Designing a nanobody against HhA

Target, the bacterial protein HhA: MIHLFSAGIKMAKTKQEWLYQLRRCSSVNTLEKIIHKNRDSLLNSERESFNSAADHRLAELITGKLYDRIPKEIWKYVR

Starting nanobody: QVQLQESGGGLVQAGDSLRLSCAASGRTSSLYAMGWFRQAPGKEREFVAASGLSTYYADSVKGRFTISRNNAKNTVYLQMNSLKPEDTAVYYCVAGSFEGWFRGRSGPDSLYWGQGTQVTVSS

Folding the sequences together gives this model.
């Protein structure tokens, strides 16, 4: 795909790239505002990556811990 | 207070499908996510699927199970296809705020659990 490389067209952001951006946010209230703002402007191809990153960042803000990778078991809490 | 009511469990043969339902009632406006856990005899309770902003699945069910929600009815569904004997378990509906899901606190911010519905898959 010569046009993608020649024109410098940006690829859709990954979950990890979205997470790096969302890590600029230090509070749940601010993150909620960012979520609302970005939902109207997101490409359909980016919605799943963004939603996954937002879930991840919500977990980080609530637990007070940074996670290096997407934890599959973030939803394991019992009782 | 949130009450959860599961339905749809039963006895089926390997390869069959089942659809579980869980309806939430009470103070449902603060629910962030709903999901499913399961517990087989002699095993620890394990995560199956959750619906937060995105959807999440245990590796053992990915591609076979699909979680979905009807927010107007405060109901979550688990469509279980290509069932295997190892899927035999009591399936529990779970719901809560993101504080409940990520902090595990008791009281109004805790996770709410249903009574469970039995799914039995015979070979």
């Amino acid at each position: 795909m010569i046009h993608l490389f020649s024109a410098g067209i940006k690829m859709a952001k990954t979950k990890q790239e979205w997470l790096y951006q969302l890590r600029r946010c230090s509070s749940v209230n601010t993150l909620e505002k960012i979520i609302h703002k970005n939902r109207d402007s997101l490409l359909n191809s980016e919605r799943e990556s963004f939603n996954s990153a937002a879930d991840h960042r919500l977990a980080e803000l609530i637990t007070g811990k940074l996670y290096d990778r997407i934890p599959k078991e973030i939803w394991k809490y019992v009782r | 207070q949130v009450q959860l009511q599961e339905s749809g469990g039963g006895l089926v043969q390997a390869g069959d499908s089942l659809r579980l339902s869980c309806a939430a009632s009470g103070r449902t406006s603060s629910l962030y996510a709903m999901g499913w856990f399961r517990q087989a005899p002699g095993k620890e309770r394990e995560f199956v699927a959750a619906s937060g902003l995105s959807t999440y699945y245990a590796d053992s069910v990915k591609g076979r199970f699909t979680i979905s929600r009807n927010n107007a009815k405060n109901t979550v569904y688990l469509q279980m296809n290509s069932l295997k004997p190892e899927d035999t378990a009591v399936y529990y509906c779970v719901a809560g705020s993101f504080e409940g899901w990520f902090r595990g606190r008791s009281g109004p911010d805790s996770l709410y659990w249903g009574q469970g519905t039995q799914v039995t898959v015979s070979s």

The site was mostly helical. On the target, L58, A59, I62, I74 and W75 offered a hydrophobic surface that continued to V78 in the tail, while E48, N51 and D55 offered polar partners. The binder, numbered sequentially rather than by an antibody scheme, met the hydrophobic surface with CDR3 and framework aromatics, and the polar residues mainly with CDR2.

All structures and binding changes here were predicted by computation, and none was observed in an experiment. Each design made one substitution in the binder and was compared with the reference, the best design up to that point, initially the starting nanobody.

W101F, in CDR3, gave a predicted loss. The tryptophan had rested against target W75. Phenylalanine kept that contact and reached target V78, while binder Y32 lost touch with W75. These small changes did not clearly explain the loss.

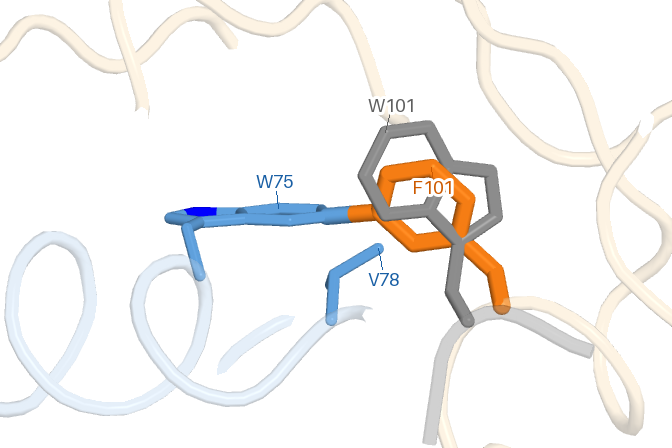
W101F near target W75 and V78, with the old side chain gray, the new one orange and target residues blue. In every panel, a dashed line is a polar contact in that particular model; the text follows the consensus of the predictions, so the two can differ.

With A50R, in CDR2, predicted binding was weaker. Alanine had sat against target W75, whereas arginine hydrogen-bonded to the target's V78 backbone and lay against R79. The pose shifted, and binder Y32 exchanged target D55, L58 and W75 for E32 and H36. A long, charged side chain probably did not fit where a methyl group had.

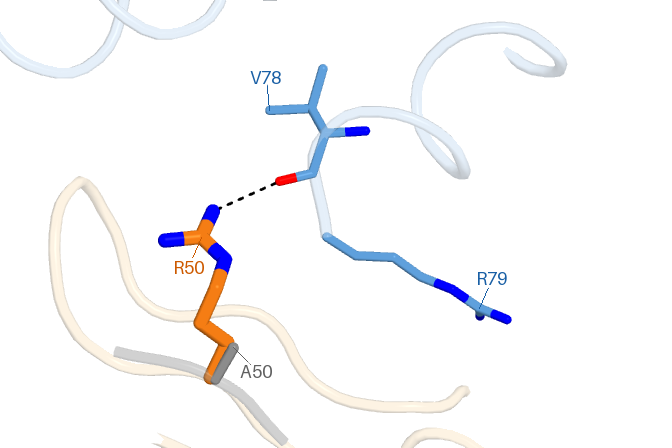
A50R with target V78 and R79, the old binder laid onto the new pose.

F102L, in CDR3, underperformed badly in silico. Phenylalanine had touched target L58, A59, I62, I74 and W75, and with leucine the complex could not be modelled reliably. Hydrophobic character alone was apparently not enough to replace the broad ring.

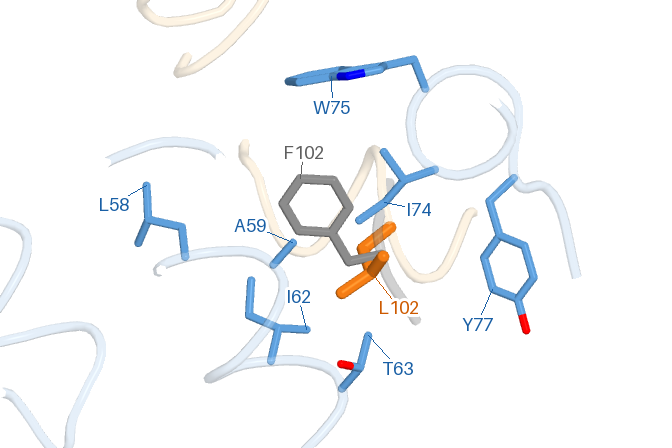
F102L with target L58, A59, I62, I74 and W75 among the residues drawn.

L53Y, in CDR2, raised predicted affinity. Tyrosine kept leucine's contacts with target I35, N51, A54 and D55, extended to R39 and L58, and added a backbone hydrogen bond to N51 beside the existing one to D55. A large ring with a polar tip plausibly suited this mixed surface. This design became the reference.

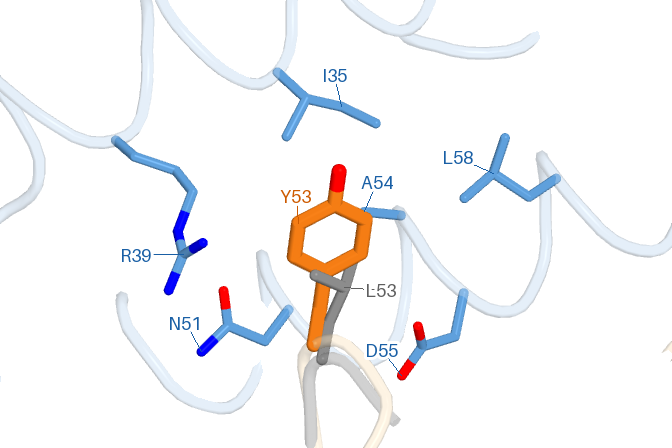
L53Y with target I35, R39, N51, A54, D55 and L58.

G52L, next door, made the modelled interaction stronger. Glycine had only grazed target D55 and W75, and leucine settled against both, although binder Y32 lost its contacts with D55, L58 and W75. Filling space may have helped, as may replacing a flexible glycine. The reference now carried G52L/L53Y.

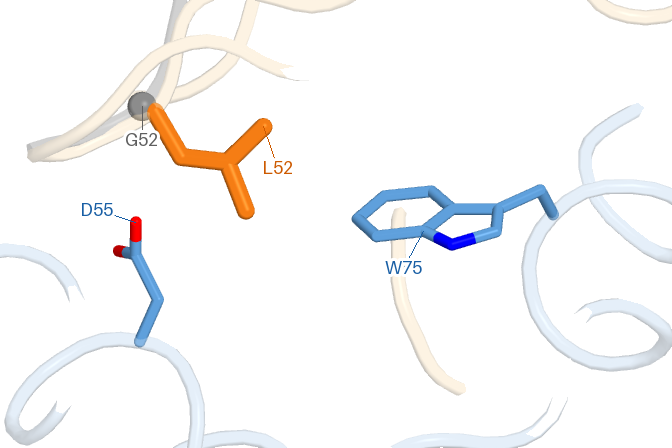
G52L with target D55 and W75.

Y53A produced a large predicted loss. Alanine preserved both backbone hydrogen bonds and the contact with target N51, but no longer lay against I35, A54, D55 or L58. Binder F102 also lost target L58. Since the backbone bonds survived, the value of this position seemed to lie largely in its side chain.

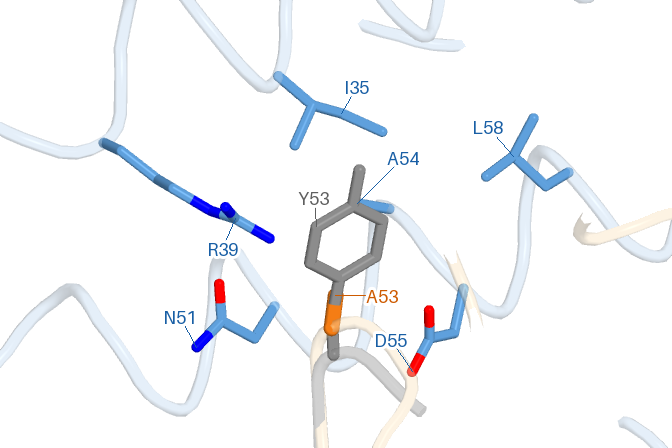
Y53A with target I35, R39, N51, A54, D55 and L58.

Y53D left predicted binding much weaker. No dependable pose emerged, so the new contacts could not be read. Aspartate lacks the ring that had covered target I35, A54 and L58, and it would probably bring a negative charge close to target D55.

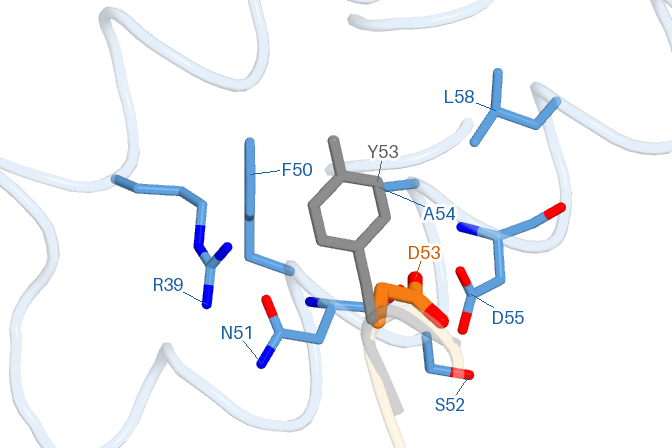
Y53D laid onto the earlier pose, with target residues including R39, N51, D55 and L58.

With Y53K, predicted affinity fell. Lysine touched target N51 and D55 and kept the backbone bond to D55, but gave up I35, A54, L58 and the backbone bond to N51. Its long chain and positive charge may explain why it suffered less than alanine or aspartate, though no salt bridge appeared.

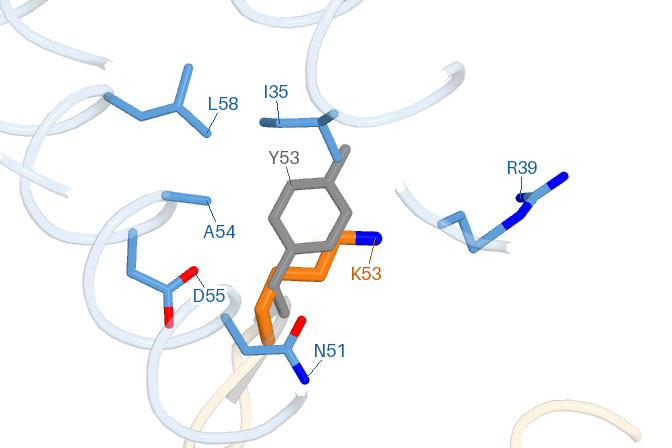
Y53K with target I35, R39, N51, A54, D55 and L58.

S54R, in CDR2, underperformed in silico. Serine had hydrogen-bonded to target E48 and, through its backbone, to D55. Arginine formed salt bridges with both, but the pose shifted: binder Y53 lost its two backbone hydrogen bonds, gaining a different bond to the D55 backbone, and binder L52 left D55. Matching the charges apparently did not repay disturbing the loop's fit.

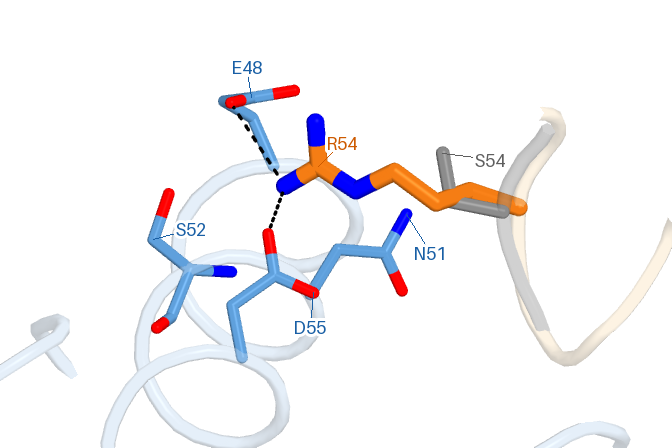
S54R with target E48, N51, S52 and D55, the old binder laid onto the new pose.

W101L left predicted binding essentially unchanged. Leucine lay against target W75 as tryptophan had, while binder Y32 regained target D55 and L58 and binder A50 regained W75. An aromatic ring was thus not required here. Phenylalanine had been tested in a different reference, and the contacts did not show why it fared worse. W101 stayed.

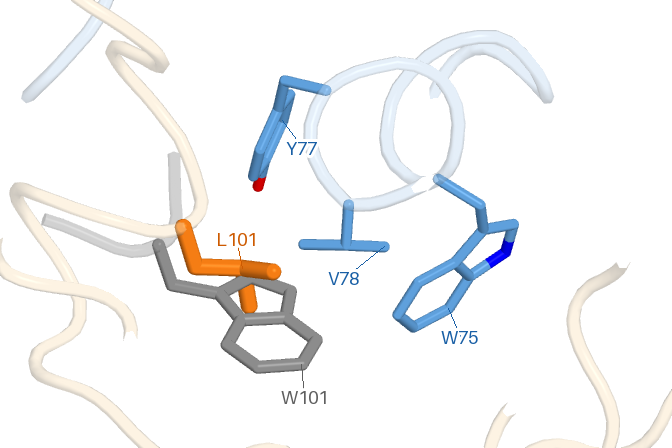
W101L with target W75, Y77 and V78.

L52A made no appreciable difference to predicted affinity. Alanine only brushed target D55 and W75, and binder Y32 and A50 recovered the same contacts as in the previous design. Leucine's bulk therefore seemed dispensable, and its earlier gain may have come from having something other than glycine to steady the loop. The reference kept L52.

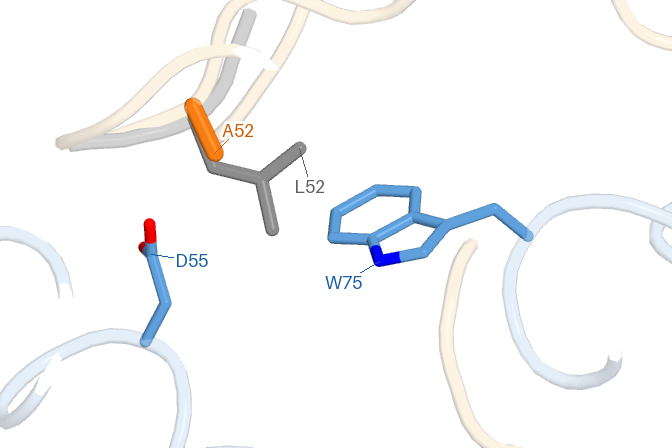
L52A with target D55 and W75.

L111N, in CDR3, brought a large predicted gain. Leucine had pressed against target V78, whereas asparagine made only glancing contact with V78 and R79. Binder F98 picked up target V28, and binder Y32 regained D55 and L58, though that recovery had also occurred in designs with no gain. Easing contact at the target's tail may have let CDR3 seat better, but the contacts did not account for so large an effect. The reference became G52L/L53Y/L111N.

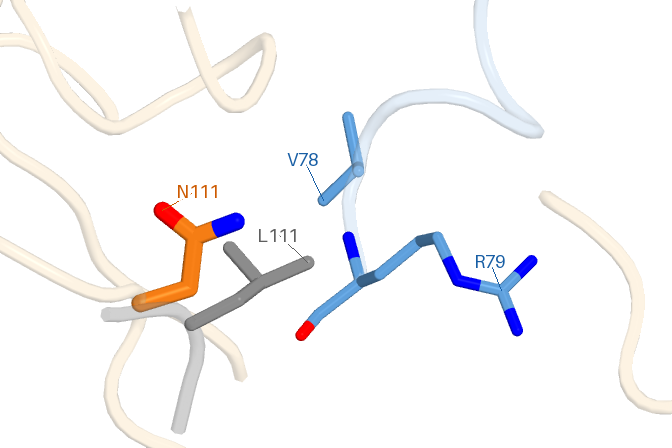
L111N with target V78 and R79.

N111P weakened the modelled interaction. Proline restored close contact with target V78, and binder E99 touched target I62. Both nonpolar residues tried here leaned on V78 and did worse than asparagine, suggesting a preference for a polar residue that stands back. Proline may also have constrained the loop.

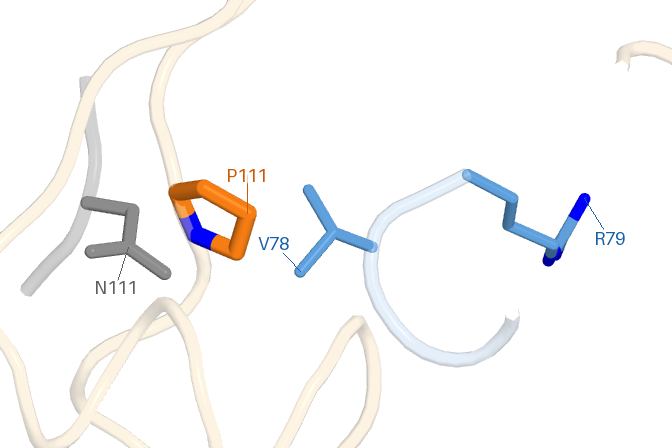
N111P with target V78 and R79.

With L52K, predicted affinity was far lower. Leucine had lain between target D55 and W75, and the lysine design yielded no trustworthy pose. Although D55 might seem a natural partner, a charged group was probably hard to bury beside W75, in a place that accepted both alanine and leucine.

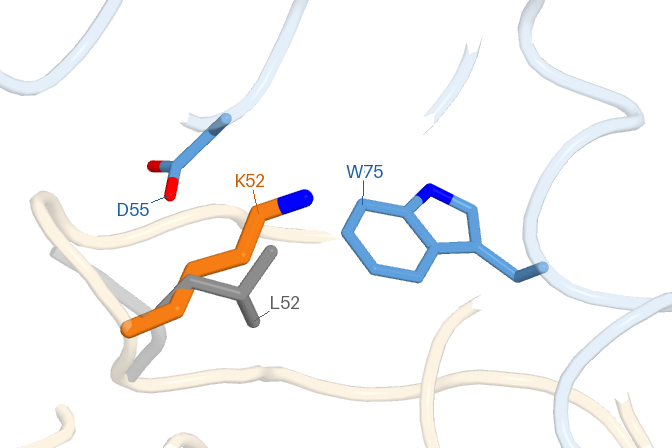
L52K laid onto the earlier pose, with target D55 and W75.

G104M, in CDR3, caused a large predicted loss. Neither glycine nor methionine touched the target consistently, so contacts offered no explanation. Glycine permits backbone angles that other residues resist, and it may have been needed to shape the loop presenting binder F102.

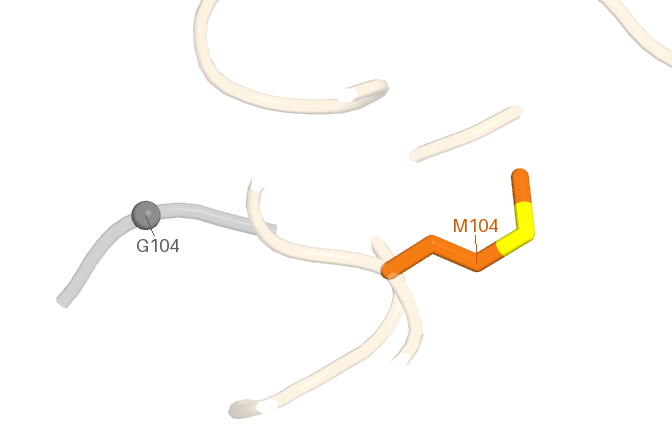
G104M with the old binder laid onto the new pose and no target residue close enough to draw.

Y32T, in CDR1, performed about as well as the reference in silico. Threonine gave up tyrosine's hydrogen bond to target D55 and its contact with L58. Binder F98 lost target V28 and E32, while binder N111 bonded to the target's R79 backbone and binder E99 touched I62. Y32's contacts had come and gone across designs and seemed to contribute little overall. The substitution was not kept.

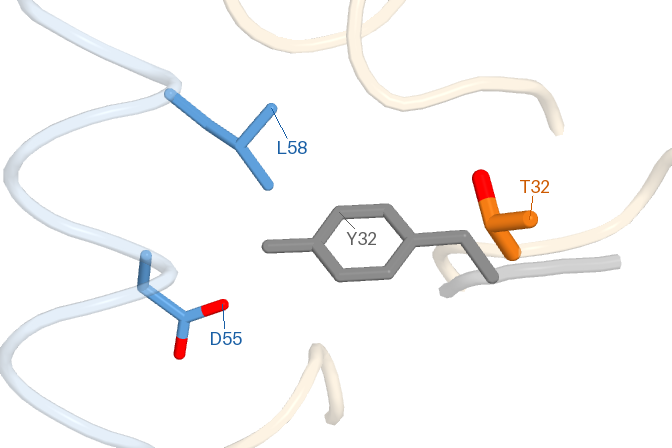
Y32T with target D55 and L58.

F102I lowered predicted affinity. In this reference, phenylalanine spanned target L58, A59, I62, I74, W75, Y77 and V78. Isoleucine retained A59, I62, I74 and W75 but missed the outer residues, and binder F37 and F98 lost contacts too. The smaller side chain probably left the hydrophobic surface underfilled.

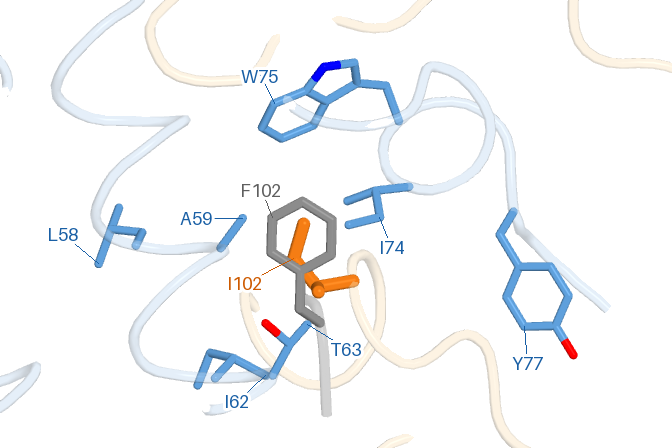
F102I with target residues including L58, A59, I62, I74, W75 and Y77.

F102L, now made in the G52L/L53Y/L111N reference, gave much weaker predicted binding. This time a pose was obtained, in which leucine reached only target A59, I62 and W75. Binder Y32 and F37 lost contacts, and binder K62 came near the like-charged target K72. Leucine covered even less than isoleucine, consistent with a need for the full ring.

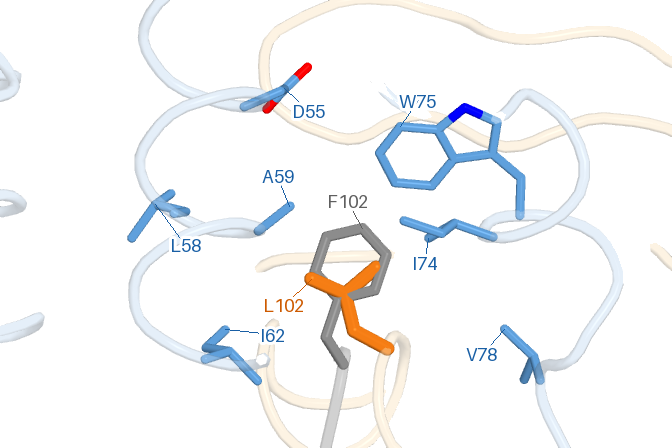
F102L with target D55, L58, A59, I62, I74, W75 and V78.

The best design overall was G52L/L53Y/L111N, with a confidently modelled interface and far stronger predicted binding than the starting nanobody.

Its sequence: QVQLQESGGGLVQAGDSLRLSCAASGRTSSLYAMGWFRQAPGKEREFVAASLYSTYYADSVKGRFTISRNNAKNTVYLQMNSLKPEDTAVYYCVAGSFEGWFRGRSGPDSNYWGQGTQVTVSS

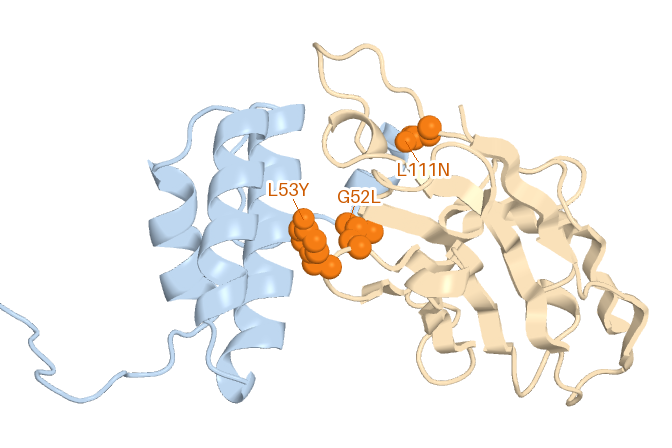
The final complex, with the target pale blue, the binder pale orange and the side chains that differ from the start as orange spheres.

The predictions favored a binder built around two aromatic anchors: F102 on the target's hydrophobic surface around I62, I74 and W75, and Y53 across target I35, N51, A54 and D55. Around them they favored a compact A50, alanine or leucine at 52, a small hydrogen-bonding S54, glycine at 104, and asparagine at 111, barely in contact with the target's tail. Position 101 accepted tryptophan or leucine, and 32 accepted tyrosine or threonine. Binder F37, F47, Y56, D59, F98 and W113 also made contacts, but their importance was not tested. The changes to avoid, by these predictions, were shrinking either anchor, putting leucine or proline at 111, giving 104 a bulky side chain, and introducing charge at 50, 52, 53 or 54, even with acidic target residues nearby.